# Substitutions in a minibinder against a Loktanella AsnC family regulator

The target is an AsnC family transcriptional regulator from Loktanella.

Target sequence: MLDSQDRAILRRMQADPALTAGELAELTGLSAAQVARRLDRMQRDGMIRGQSAVIDWAALGYPLRVSLRVTLDKTVPGAFDAFVVAARDVAEVLEIQTFLGRVDVRLSLVARDLAHYQAVYRDRILALPHIADIEALMDVASVKSETGLPL

Starting binder: SMEVELSKSIEQGPDGLRVIIVLRLRKDGKKHSFELNMSLENYRRLRPEVADFLPAAIEDFAR

Computed backbone of the complex, before any changes:
Amino acid sequence: MLDSQDRAILRRMQADPALTAGELAELTGLSAAQVARRLDRMQRDGMIRGQSAVIDWAALGYPLRVSLRVTLDKTVPGAFDAFVVAARDVAEVLEIQTFLGRVDVRLSLVARDLAHYQAVYRDRILALPHIADIEALMDVASVKSETGLPL
Amino acid sequence: SMEVELSKSIEQGPDGLRVIIVLRLRKDGKKHSFELNMSLENYRRLRPEVADFLPAAIEDFAR
């Protein structure tokens, strides 16, 4: 059961996941040791299942975002599972969304540029099993000037 | 045979003008579409890459 100090810690972490145990201690009036013990207990108990990062892929050289909606062949038993297993092996695919009772699968991808995505489409996406239709929504993020610096 | 539809439009977006290019391909009951969405600035810079991508996508689909 979470007590009021546990809830205070969680509220601060939800607002700012980058806070350290020392910062949480300052904000909650607890010692860093108390915060660390409470965090460890909450992780063991499953109240905190993990942390994730939101990555700025454009800043890392992947400004092209592609959202694929894939419609699968309804006549093939197991098409859904076979497709998802294969799609997990495509390095550029960051997320796979599936819906029960539908043949539609949505893939989120990133790529360095159009040539990179063209190669992924040709060599990886078209090789995925049981595809009937694909809709690709392709958005190029605003690229900060890499050539604006005199180097 | 294969059907190819290509369109280009310019639309107002929240951060300025957007160039929207839609390639729709149909062959043998399969449909693939590509909607490219970029700022006008990115389009001007990326025009050669777009010009290469569109025919390559058609060829890959037709295979």

All structures and changes in binding described here are computed, not measured.

## The binder's pairing strand and helix

The first variant is F34I+L46V+D60S. F34, on the binder's third strand, lies against target Y117, Y121 and M138. In the binder's helix, L46 touches target V140, while D60 hydrogen-bonds to target Q118 and contacts Y121 and R122. The modelled interface deteriorates sharply. S60 keeps the aspartate's contacts, but I34 only grazes the target and V46 loses its hold, suggesting that the smaller side chains leave hydrophobic surface uncovered.

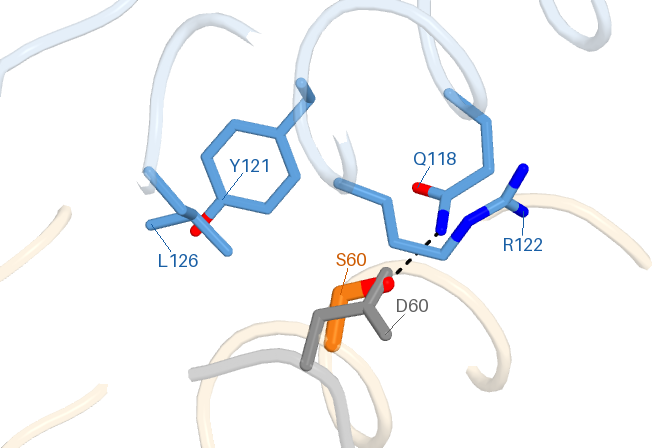
D60S near target Q118, Y121 and R122, with the old side chain gray, the new one orange and target residues blue. Throughout, dashed lines are the polar contacts of just the one model drawn; only those that persist from model to model count as bonds in the text.

H32R+E35L+N37R alters the third strand. H32 hydrogen-bonds to target Y121 and touches D133 and I134, while E35 and N37 pair through their backbones with target A136, M138 and V140. Predicted affinity falls steeply. No reliable pose emerges, so the cause is uncertain, though arginine may fit poorly in the histidine's place.

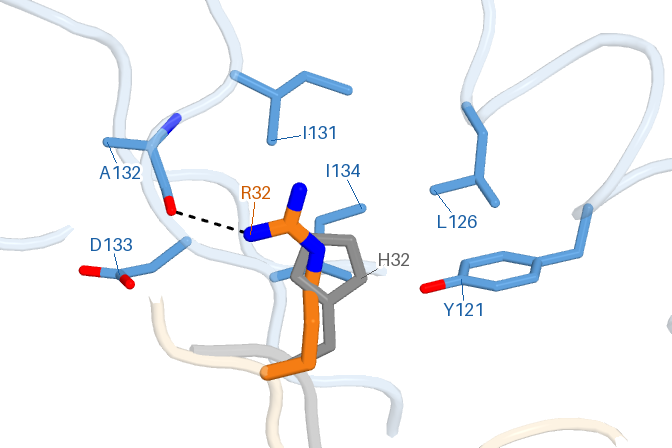
H32R with target Y121, D133 and I134.

F34Y+E35I+D60V replaces the ring beside target Y117, Y121 and M138, the glutamate over L137 and the hydrogen-bond partner of Q118. The predicted effect is strongly negative. The binder cannot be placed with confidence; burying a tyrosine hydroxyl and losing that hydrogen bond are both possible costs.

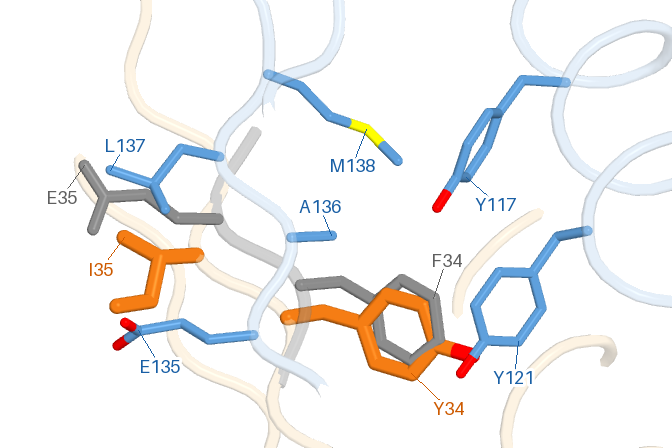
E35I and F34Y with target Y117, Y121, L137 and M138.

In N42L+V50D+R63E, the original N42 hydrogen-bonds to the backbone of target A141, V50 contacts target L114, and R63 brushes target R122. The modelled interface deteriorates markedly, leaving no dependable pose. A charge beside the hydrophobic L114 is one plausible liability.

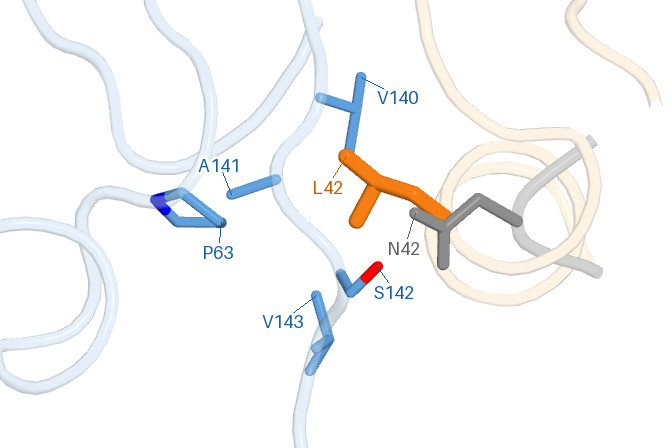
N42L, laid onto the earlier design's pose, near target V140, A141 and S142.

H32R+A57R changes the histidine bonded to target Y121 and a helix alanine that just reaches the same ring. Predicted affinity drops substantially, and the binder's placement is unresolved. Two long, charged side chains may crowd the tyrosine.

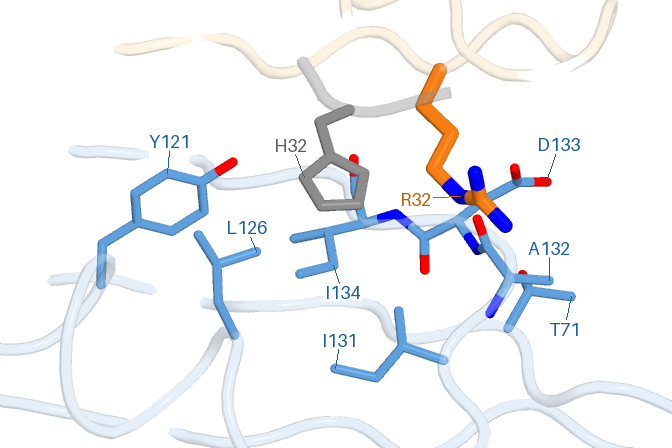
H32R, laid onto the earlier design's pose, near target Y121, D133 and I134.

## Around the strand pairing and the adjoining target loop

V22I+N37R+A56G involves V22, which has no persistent target contact, N37, which pairs with the backbone of target M138 and V140, and A56, which rests against target Q118. The modelled interface improves, and this variant becomes the current lead. R37 retains the pairing and adds contact with target L137, while G56 scarcely reaches Q118. The arginine's long aliphatic stem may help by covering the leucine, although its contribution is not isolated.

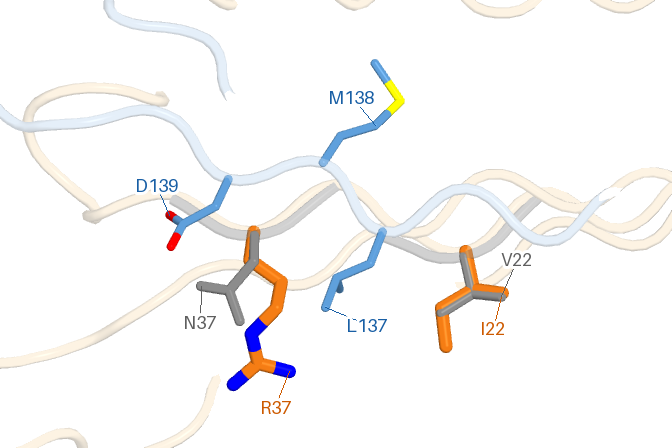
N37R and V22I, with target L137, M138 and D139.

L17E+N42D+P55A changes two residues without lasting target contacts, along with the asparagine bonded to target A141. Predicted affinity rises, and all three substitutions are carried forward. D42 only skims target V140 and A141, and binder F34 loses contact with target Y117, so the contacts do not explain the gain. Replacing a proline may stabilize the binder's helix.

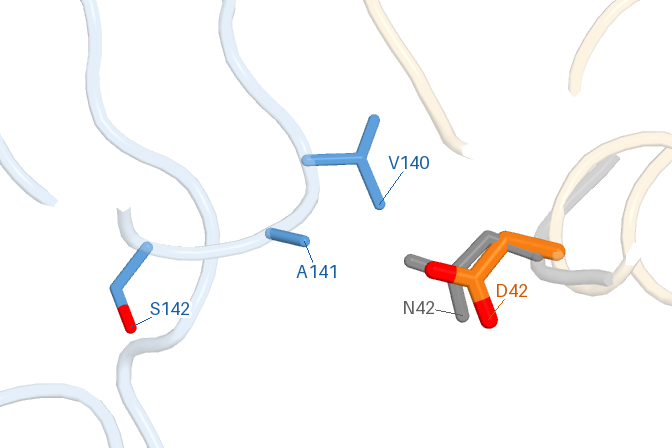
N42D beside target V140, A141 and S142.

## The helix face and neighboring strand positions

F53I+D60S removes an aromatic ring that spans target L114, Y117, Q118 and M138, together with the aspartate bonded to Q118. The predicted effect is large and negative, with no trustworthy pose. Since S60 preserved its contacts earlier, the likelier cause is that isoleucine cannot fill the ring's space.

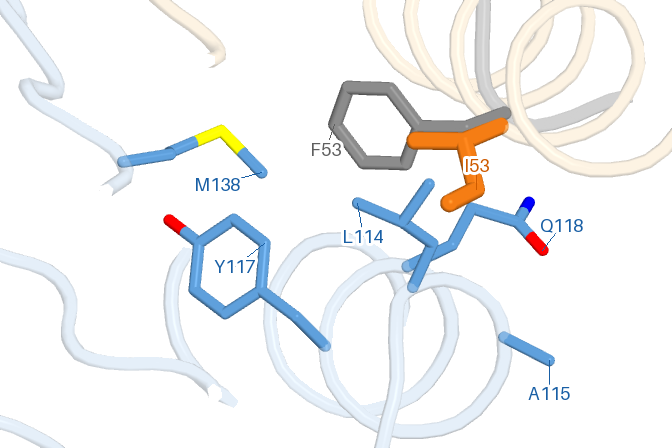
F53I, laid onto the earlier design's pose, with target L114, Y117, Q118 and M138.

E35D+D60E shortens the acid over target L137 and lengthens the one bonded to target Q118. Predicted affinity falls. D35 keeps its contacts, but E60 loses the hydrogen bond and binder H32 no longer touches target D133. Either substitution could be responsible.

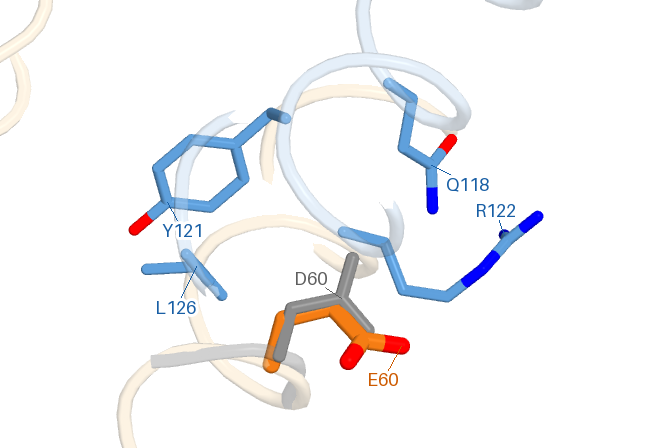
D60E with target Q118, Y121 and R122.

E35L+R37F replaces the two charged residues that flank target L137. The predicted effect is positive, making this variant the current lead. Both positions keep their backbone pairing; F37 lies against L137, while L35 and binder S33 now contact target E135. Hydrophobic side chains probably cover this face of the target strand better, and removing E35 may relieve repulsion from target E135. E35L and N37R both appeared in the second variant, so their presence in these leads casts further suspicion on H32R.

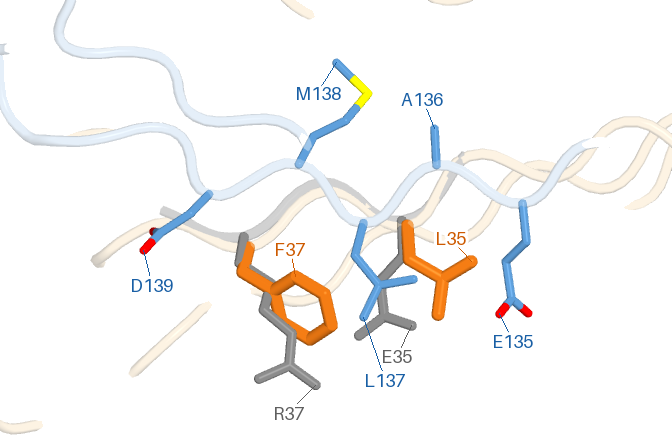
R37F and E35L along target E135, L137 and D139.

Next is D42E+E49D+F53M. In the current lead, D42 hydrogen-bonds to the side chain and backbone of target S142, E49 grazes target L114, and F53 covers the patch around Y117. The modelled interface deteriorates considerably. E42 keeps only the backbone bond, M53 misses target Q118, and binder H32 and D60 stop packing against target Y121. Flexible methionine may support the helix less well than a rigid ring.

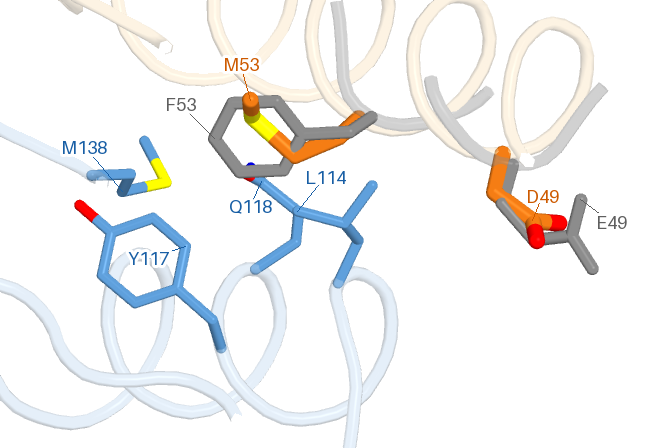
F53M and E49D with target L114, Y117, Q118 and M138.

F37Y+R45F+D60K changes the ring on target L137, an arginine marginally touching target S142, and the aspartate beside target Q118 and R122. Predicted affinity falls sharply, and no convincing pose is found. Repulsion between K60 and target R122 is a possible contributor.

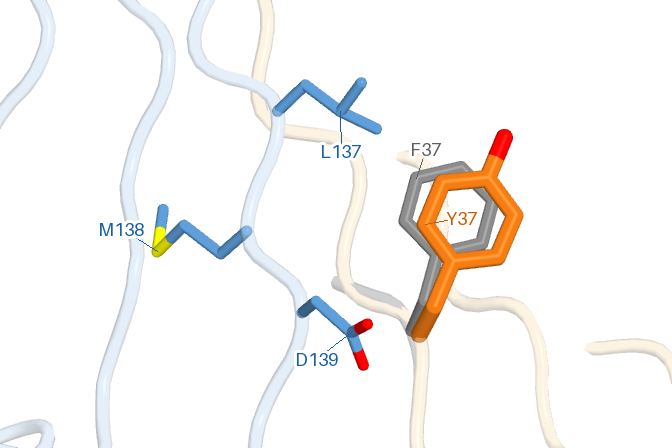
F37Y with target L137, M138 and D139.

A57I+D60E enlarges an alanine that lightly touches target Q118 and Y121 and extends the aspartate bonded to Q118. Predicted affinity is essentially unchanged, and the current lead stands. I57 rests against both target residues, while E60 again lacks the hydrogen bond. Added packing may offset that loss, or both changes may matter little.

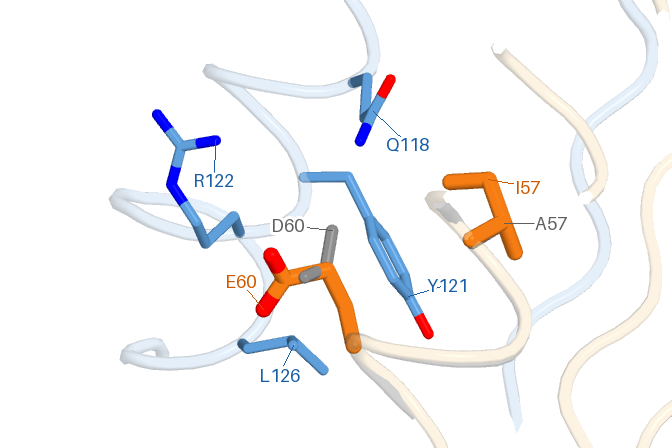
D60E and A57I with target Q118, Y121 and R122.

## Contacts with target Y121, L114 and M138

K31S+H32R+L36I alters K31, which bonds through its backbone to target D133 and I134, H32, which bonds to target Y121, and L36, which contacts target M138. The predicted effect is strongly negative. S31 and I36 stay engaged, but R32 leaves Y121 for the backbone of target A132. Binder D60 gains a salt bridge to target R122 yet loses Y121, and F34 loses M138. Every variant containing H32R fares poorly, suggesting that the compact histidine suits this site, although the substitution is never tested alone.

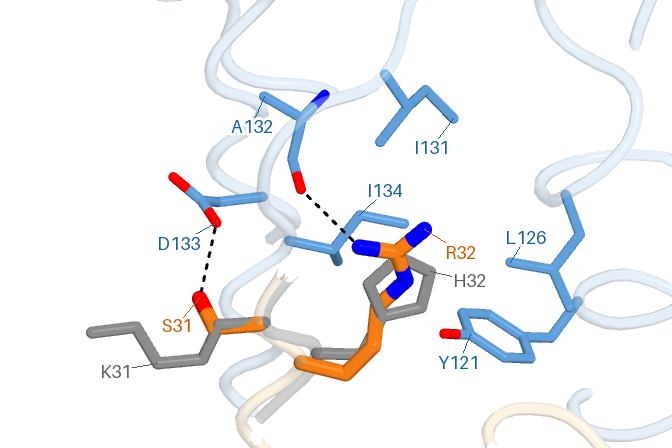
H32R and K31S with target Y121, A132, D133 and I134.

E49L+V50A+D60F changes the glutamate grazing target L114, the valine set against it, and the aspartate bonded to target Q118. The modelled interface deteriorates severely, and the pose is left uncertain. Alanine may leave L114 exposed, while phenylalanine cannot supply the hydrogen bond.

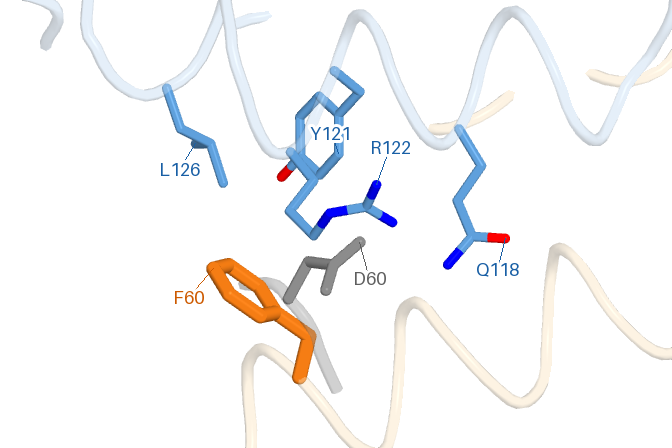
D60F, laid onto the earlier design's pose, with target Q118, Y121 and R122.

R18Q+L35V+L36S replaces R18, which no longer makes its original salt bridge to target D139, and the leucines on target E135 and M138. Predicted affinity falls by a wide margin. V35 keeps the backbone pairing and touches target L137, but S36 hardly reaches M138 and binder F37 loses L137. A small polar residue at position 36 probably leaves a gap in the hydrophobic interface.

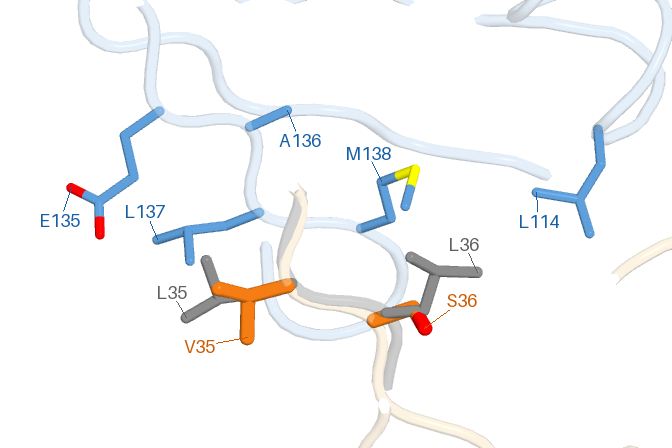
L35V and L36S with target E135, L137 and M138.

## The resulting interface

The best design is the E35L+R37F variant, which differs from the start by L17E+V22I+E35L+N37F+N42D+P55A+A56G. Its predicted affinity is much higher than that of the starting binder, and its interface is modelled with confidence.

Final binder: SMEVELSKSIEQGPDGERVIIILRLRKDGKKHSFLLFMSLEDYRRLRPEVADFLAGAIEDFAR

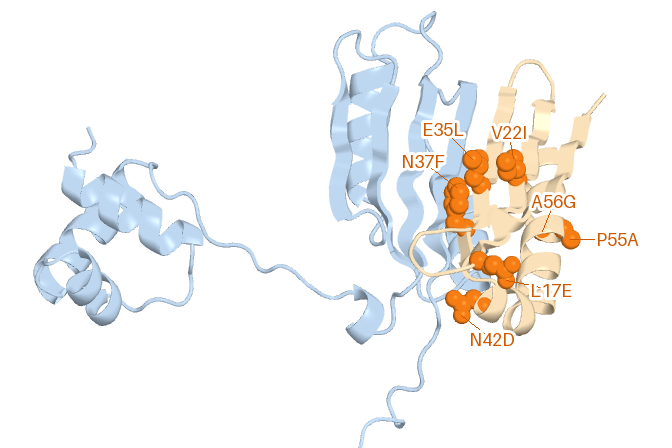
The final complex, with the target pale blue, the binder pale orange and side chains that differ from the start as orange spheres.

The predictions favor a binder strand whose positions 31, 33, 35 and 37 pair with the backbone of target I134, A136, M138 and V140, with leucine at 35 and phenylalanine at 37 covering target E135 and L137. They also favor substantial hydrophobic side chains on the strand's other face and the helix: F34 against target Y121 and M138, L36 against M138, M38 against V140, V50 against L114, and F53 across L114, Y117, Q118 and M138. Compact polar residues suit the margins, with H32 bonding to target Y121, D42 to S142 and D60 to Q118.

The predictions argue against arginine at binder position 32, smaller or more polar residues at 34, 36, 50 and 53, and a positive or hydrophobic residue at 60, although glutamate there is tolerated alongside I57. Because every variant combines substitutions, these preferences are inferences rather than isolated effects.